Scientist: The target is a MarR family transcriptional regulator from Nocardioidaceae.

Target sequence: MTANASTSWLDDDEAEAWLALASILQVLPAALDAQLTHDADLTFFEFLVLAQLAEVGDEPMRLSELASATHATLPRLSRVLAGLESDGLVTRQVSSDDARSRHAHLTDTGWERLAQAAPGHVARIRELFVERLTREQVRQVRRIGDRILAGIDPAQRVLAGTRGSARGRQGLSRFPTRPRTED

Starting minibinder: SRKEALKEALEWLKRINRKAMERFMRRIRELEESGASEEEIRKLKRRMMKVRERNMKSFKKIEEKIQ

Computed backbone of the complex, before any changes:
Amino acid sequence: MTANASTSWLDDDEAEAWLALASILQVLPAALDAQLTHDADLTFFEFLVLAQLAEVGDEPMRLSELASATHATLPRLSRVLAGLESDGLVTRQVSSDDARSRHAHLTDTGWERLAQAAPGHVARIRELFVERLTREQVRQVRRIGDRILAGIDPAQRVLAGTRGSARGRQGLSRFPTRPRTED
Amino acid sequence: SRKEALKEALEWLKRINRKAMERFMRRIRELEESGASEEEIRKLKRRMMKVRERNMKSFKKIEEKIQ
């Protein structure tokens, strides 16, 4: 059996690392979608949108900021928001300050759906990722992610919602995600 | 630390659940004031309780990992 027909241009360590990453890219999105669909009839991307809107509470969030926070193009985000709006989970509105600027916020049903989805999602992420890795490996995944994303598009960042991200996205969060006490 | 991260996750989940419960209660009150049927109100109350029960089970599991 050949080690890898498509990676003859990589040494053994590089090929093994690439195949591991490629395998994760093939299976991980489906696993996350399965949990969210089962628990709350949401895709992973829809969950990310709802979670980002929840971070600003009852205040509307600009679509451009939401697209950046979810790593989406505006056209993709707009299509997903239309579906979420059709399901009654979000509402879109034109900004009172800028008629070309659109905002989104969670509805009551959106908060309900997020509450249905979030506990299982936290548990699934921990099961699939955190509980399978050493603490050092967890830290390395973040650093690896940052380096790879920088090479794809310098504006790309690891998804918001961590303590470090809170400092970098002052205008996107209305709530601290973590107390400011020392560990 | 992993314990502190679990506590923060639990706090976040509890905030989401609390917001959802507050909105359920407002919706129930609005239905009562608008004269909605007893069946419609009862359905909404059941949805609220189902969400709450699921969340409480999840909180308990996370709390056990913190201990």

Colleague: Every structure and binding change here is computed, not measured.

Scientist: Binder Arg27, in helix 1, rests against target Asp108. With p.Arg27Lys, is binding tightened or loosened?

Colleague: Loosened, going by the prediction. Lysine keeps the charge but only grazes Asp108, so its shorter reach may be the cause. The starting design stays the parent.

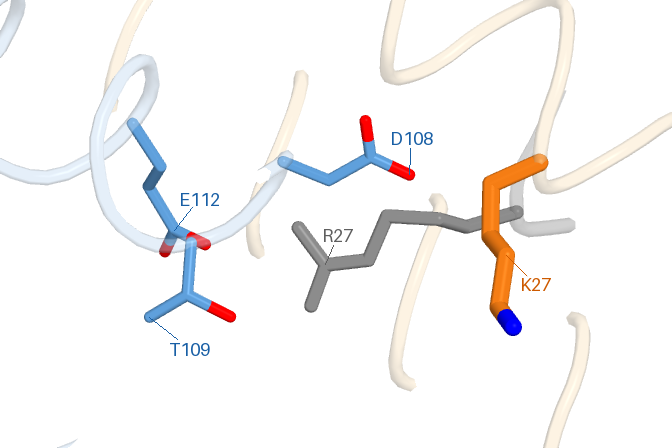
p.Arg27Lys, with the old side chain gray, the new one orange, and target Asp108, Thr109 and Glu112 blue. The close-ups each come from a single predicted structure, whose polar contacts are dashed; the text goes by what most predictions agree on, which may be fewer bonds.

Scientist: Binder Arg15, also in helix 1, just brushes target Thr177. Can the p.Arg15Lys variant out-bind the parent?

Colleague: No, it's a predicted tie, so arginine stays. Lysine finds no lasting partner, but there is probably little to lose.

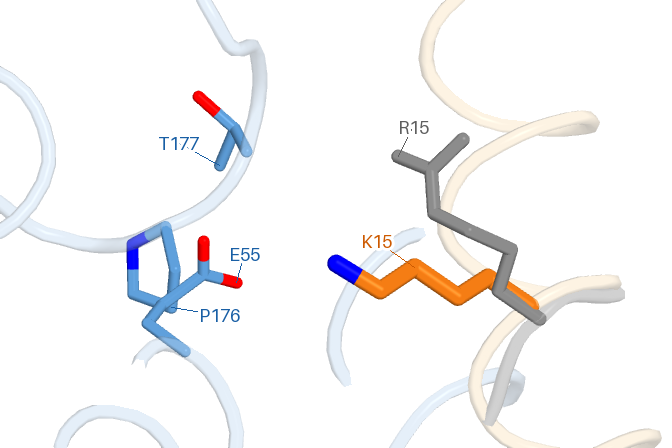
p.Arg15Lys with target Glu55, Pro176 and Thr177.

Scientist: Binder Leu13 nestles against target Ala118, Pro119 and Val122. Does the p.Leu13Val variant bind more tightly?

Colleague: No, predicted binding is weaker. Valine keeps Ala118 and Pro119 but misses Val122, suggesting that this nonpolar patch needs leucine's length.

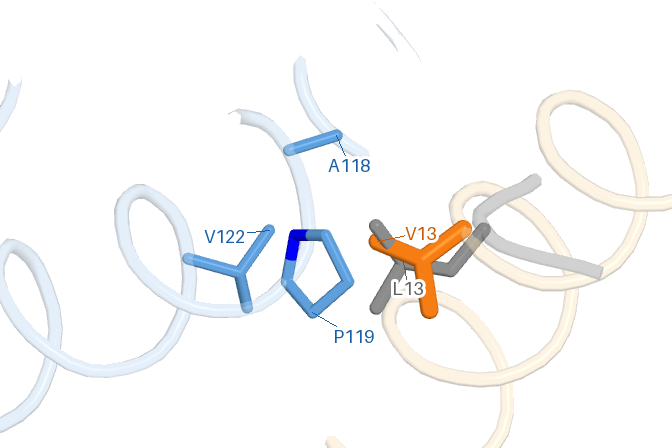
p.Leu13Val with target Ala118, Pro119 and Val122.

Scientist: One helical turn along, Ile16 lies against target Leu114 and Ala115. Does p.Ile16Glu improve binding?

Colleague: No, it's predicted to bind far worse. The variant can't be placed reliably, so its contacts are unknown. Burying a carboxylate against nonpolar residues is probably costly, because it must give up its surrounding water.

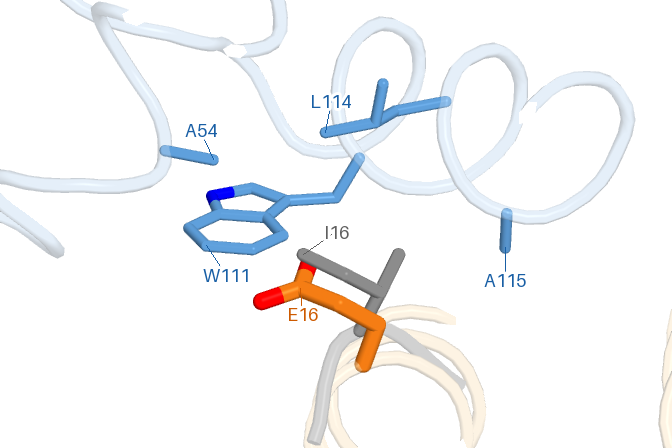
p.Ile16Glu laid onto the parent's pose, with target Trp111, Leu114 and Ala115.

Scientist: Binder Glu8, early in helix 1, forms a salt bridge with target Arg178. Would ordering p.Glu8Tyr give me a better binder?

Colleague: No, an equivalent one is expected, so Glu8 stays. The tyrosine and binder Trp12 both settle against target Pro176, perhaps offsetting the lost bridge.

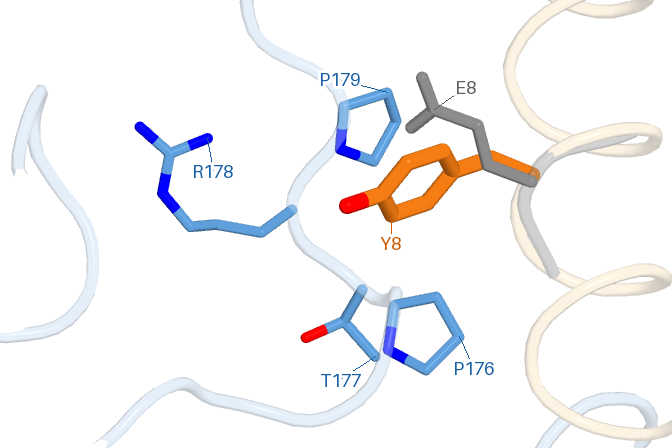
p.Glu8Tyr with target Pro176 and Arg178.

Scientist: Binder Leu13 and Ile16 cover the target's nonpolar patch from Leu114 to Val122. Does p.Leu13Phe/p.Ile16Tyr compromise binding?

Colleague: Yes, severely, in the prediction. The binder sits differently, with Phe13 on target Trp111, Leu114, Ala115 and Ala118, and Tyr16 on target Ala54, Glu55 and Trp111. The rings may be too bulky for the original fit, though neither can be blamed alone.

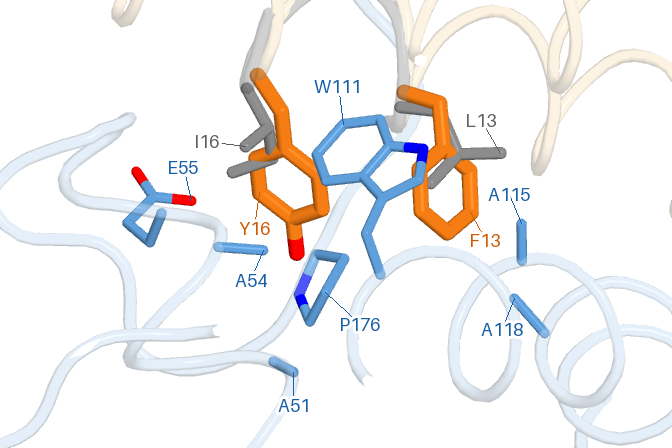
p.Leu13Phe/p.Ile16Tyr, the parent laid onto the new pose, with target Glu55, Trp111 and Ala118.

Scientist: Binder Lys19 pairs with target Asp58 and leans on Trp111, while binder Phe24 meets target Glu112. Does p.Lys19Leu/p.Phe24Trp tighten or loosen binding?

Colleague: It's predicted to loosen it greatly, and no dependable arrangement emerges. Losing the salt bridge without compensation, crowding by tryptophan, or both could be responsible.

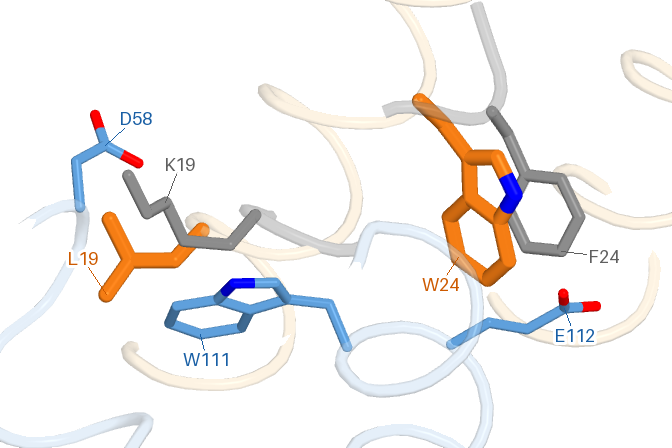
p.Lys19Leu/p.Phe24Trp with target Asp58, Trp111 and Glu112.

Scientist: The binder's terminal Ser1 skims target Arg135, and its Trp12 hydrogen-bonds to target Glu55 while covering Ala118 and Val122. Can p.Ser1Lys/p.Trp12His out-bind the parent?

Colleague: No, it falls far short in the prediction, and its placement is uncertain. Histidine's smaller, more polar ring may cover that surface poorly, but Lys1 could also contribute.

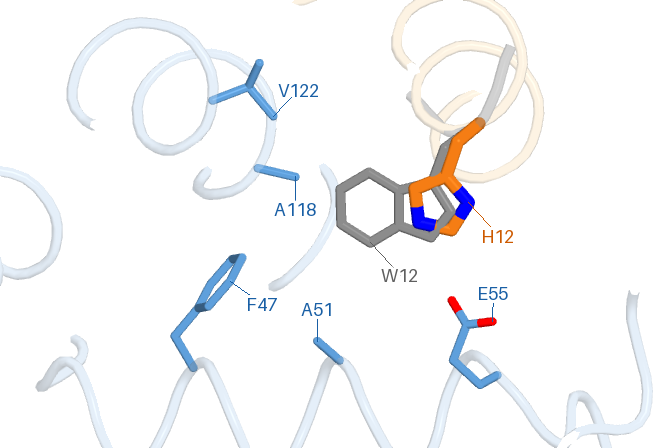
p.Trp12His laid onto the parent's pose, with target Glu55, Ala118 and Val122.

Scientist: Back to binder Arg27, resting on target Asp108. Does the p.Arg27His variant bind more tightly?

Colleague: No, computed binding is essentially unchanged, and the parent stays. Histidine hydrogen-bonds to target Glu112, which may replace the old contact in a way lysine doesn't. Elsewhere, binder Glu30 nears the like-charged target Asp108, and binder Asn55 replaces Ser58 against target Pro119.

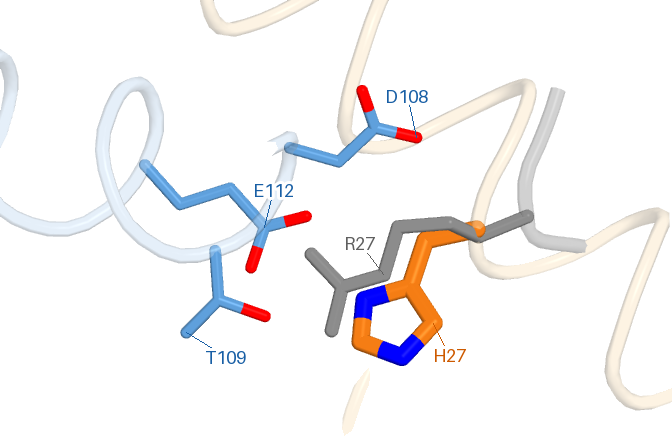
p.Arg27His with target Asp108, Thr109 and Glu112.

Scientist: Binder Trp12 engages target Glu55, Ala118 and Val122, and binder Lys19 engages Asp58 and Trp111. Does p.Trp12Ala/p.Lys19His improve binding?

Colleague: No, modelled binding is far worse, with no trustworthy bound structure. Alanine removes the ring and mostly neutral histidine is a poor salt-bridge partner, so either could hurt.

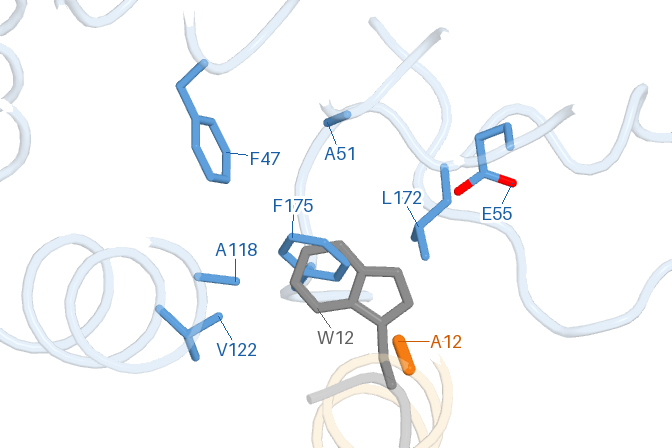
p.Trp12Ala with target Glu55, Ala118 and Val122.

Scientist: Binder Arg2 hydrogen-bonds to the backbone of target Val130 and Leu133, despite the target's positive Arg126 and Arg135 nearby. Binder Arg27 touches Asp108. Would p.Arg2Ser/p.Arg27Lys give me a better binder?

Colleague: No, a much worse one is predicted. Ser2 hardly reaches target Arg126, Lys27 has no stable contact, and binder Arg26 loses its bridge to Asp108. Since p.Arg27Lys alone costs less, losing Arg2's hydrogen bonds probably adds to the damage.

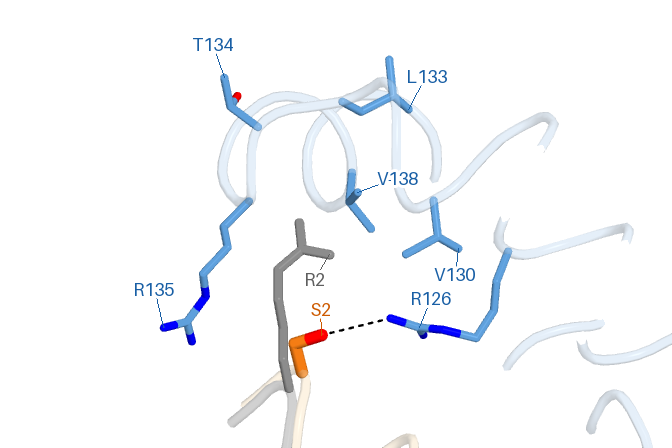
p.Arg2Ser with target Arg126, Val130, Leu133 and Arg135.

Scientist: Binder Lys19 and Arg23, a turn apart, both bridge to target Asp58 and touch Trp111, and Arg23 also pairs with Asp108. Does p.Lys19Gly/p.Arg23His compromise binding?

Colleague: No, it's a predicted improvement and becomes the parent. Gly19 scarcely meets Trp111, but His23 fits against Asp58, Asp108 and Trp111, hydrogen-bonding to each. Binder Ala20, Phe24 and Arg26 gain contact with target Trp111, Asp108 and Asp58, respectively. Arg26 loses its bridge to Asp108, and binder Asn55 its hydrogen bond to target Ala115's backbone. Shorter side chains may let helix 1 settle closer, though neither substitution earns the credit alone.

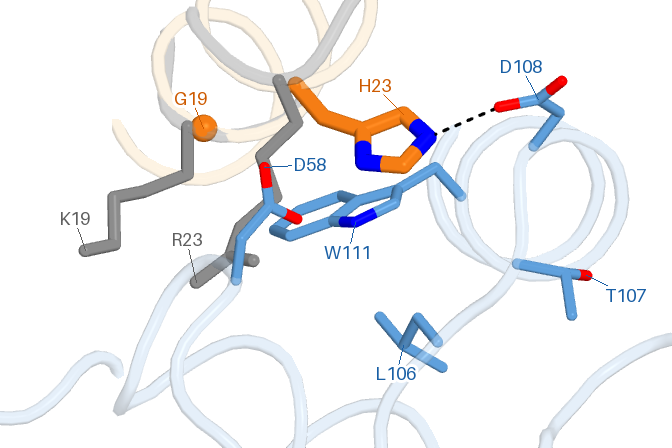
p.Lys19Gly/p.Arg23His, the old binder laid onto the new pose, with target Asp58, Asp108 and Trp111.

Scientist: In helix 2, binder Arg47 hydrogen-bonds to target Thr109 and lies against Glu112, forming a salt bridge. With p.Arg47His, is binding tightened or loosened?

Colleague: Greatly loosened, by the look of the prediction. Histidine makes only glancing contact with Glu112, probably lacking the reach and charge to hold it. Farther away, binder Trp12 and Arg15 leave target Leu172, and a new bridge from Arg15 to target Glu55 apparently can't compensate.

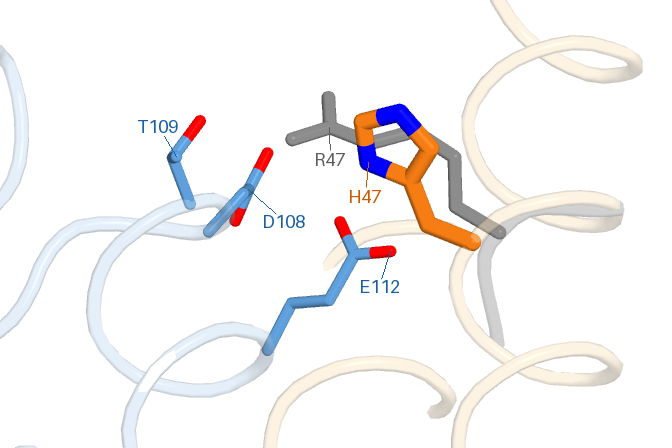
p.Arg47His with target Asp108, Thr109 and Glu112.

Scientist: Binder Trp12 now touches target Phe47, Val122 and Leu172 through Arg174, hydrogen-bonding to Leu172's backbone. Binder Glu40, in helix 2, has no regular target partner. Can p.Trp12Tyr/p.Glu40Lys out-bind the parent?

Colleague: Yes, it's predicted to, and both substitutions carry forward. Tyr12 keeps Val122, Lys40 stays off the interface, and binder Arg15 gains a bridge to target Glu55. These contacts don't readily explain the gain. Tyrosine may fit more easily, or the charge reversal may act at a distance.

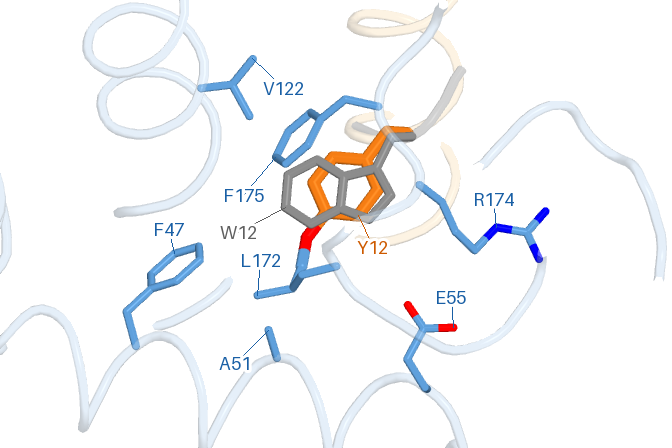
p.Trp12Tyr with target Phe47, Glu55, Val122 and Leu172.

Scientist: Binder Tyr12 sits on target Val122, and binder Ile16 on Leu114 and Ala115. Does the p.Tyr12Leu/p.Ile16Lys variant bind more tightly?

Colleague: No, predicted binding is much weaker, and the binder shifts. Leu12 only brushes Val122, while Lys16 touches target Ala51, pairs with Glu55 and hydrogen-bonds to Ala160's backbone. As with glutamate, charge at position 16 probably suits the nonpolar patch badly, though losing the aromatic ring may matter too.

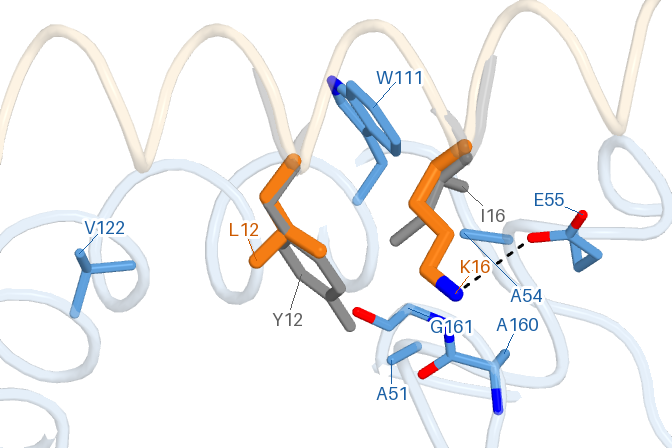
p.Tyr12Leu/p.Ile16Lys, the parent laid onto the new pose, with target Glu55, Val122 and Ala160.

Scientist: Binder Glu8 now grazes target Pro176, and binder Ala20 abuts target Trp111. Would ordering p.Glu8Asn/p.Ala20Ile give me a better binder?

Colleague: No, a far worse one is expected. Asn8 makes no persistent contact. Ile20 meets Trp111 and target Ala115, which binder Ile16 loses. The added bulk may prop the helices apart, but this variant doesn't separate the substitutions.

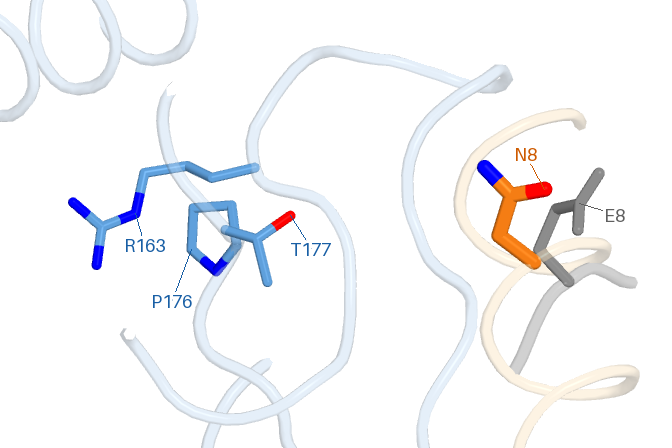
p.Glu8Asn with target Arg163, Pro176 and Thr177.

Scientist: In this parent, binder Arg15 bridges to target Glu55 but lies near the target's positive Arg174. Does p.Arg15Lys compromise binding here?

Colleague: No, it's predicted to match the parent, which stays. Lysine keeps the bridge and is no longer close to Arg174, so either positive residue seems adequate.

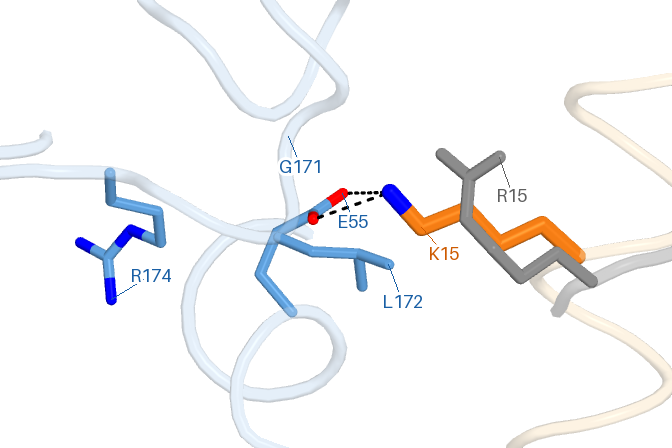
p.Arg15Lys with target Glu55 and Arg174.

Scientist: Binder Ala9, in helix 1, touches target Pro176. Does p.Ala9Glu make it bind better?

Colleague: Yes, predicted binding goes up, and the substitution is kept. Glutamate lies along target Val122 and Arg126 and forms a salt bridge with the arginine. That pairing probably outweighs any repulsion from binder Lys65, now also near Arg126.

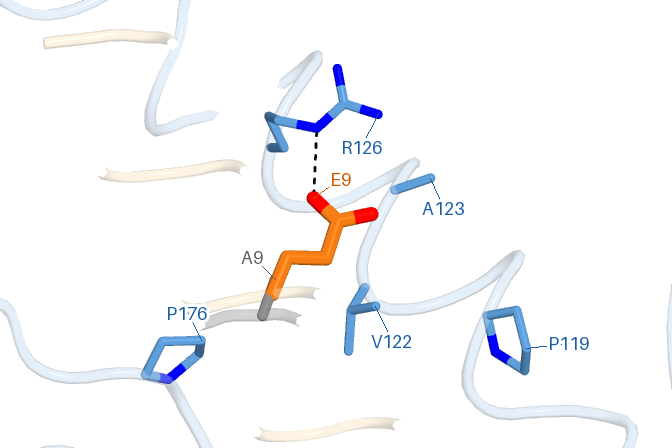
p.Ala9Glu with target Val122, Arg126 and Pro176.

Scientist: Which design is best overall?

Colleague: That last variant, carrying p.Ala9Glu/p.Trp12Tyr/p.Lys19Gly/p.Arg23His/p.Glu40Lys, is predicted to bind far better than the starting design.

Final sequence: SRKEALKEELEYLKRINRGAMEHFMRRIRELEESGASEEKIRKLKRRMMKVRERNMKSFKKIEEKIQ

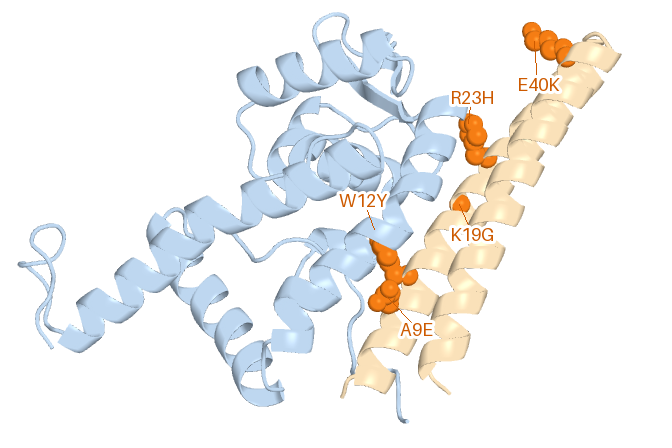
The final complex, with the target pale blue, the binder pale orange and side chains differing from the start as orange spheres.

Scientist: So what does this target want from a binder?

Colleague: The predictions favor a nonpolar center on helix 1, with medium aliphatic residues, Leu13 and Ile16, against target Leu114, Ala115, Ala118, Pro119 and Val122. Beside them they favor a large aromatic at binder position 12, and glutamate at 9 facing target Arg126.

Around target Trp111, Asp58 and Asp108, they favor the compact combination of binder Gly19, Ala20 and hydrogen-bonding His23. Binder position 27 does best with arginine or histidine, which keep contact with the acidic patch, and helix 2 with the long, positive Arg47 reaching target Thr109 and Glu112. Binder Arg2 seems worth keeping, while position 8 tolerates tyrosine and 15 lysine.

They argue against shortening Leu13, putting charge at 16, or using lysine at 27 or histidine at 47. Rings at 13 and 16, bulk at 20, and histidine, alanine or leucine at 12 also look unfavorable, although that evidence comes only from paired substitutions.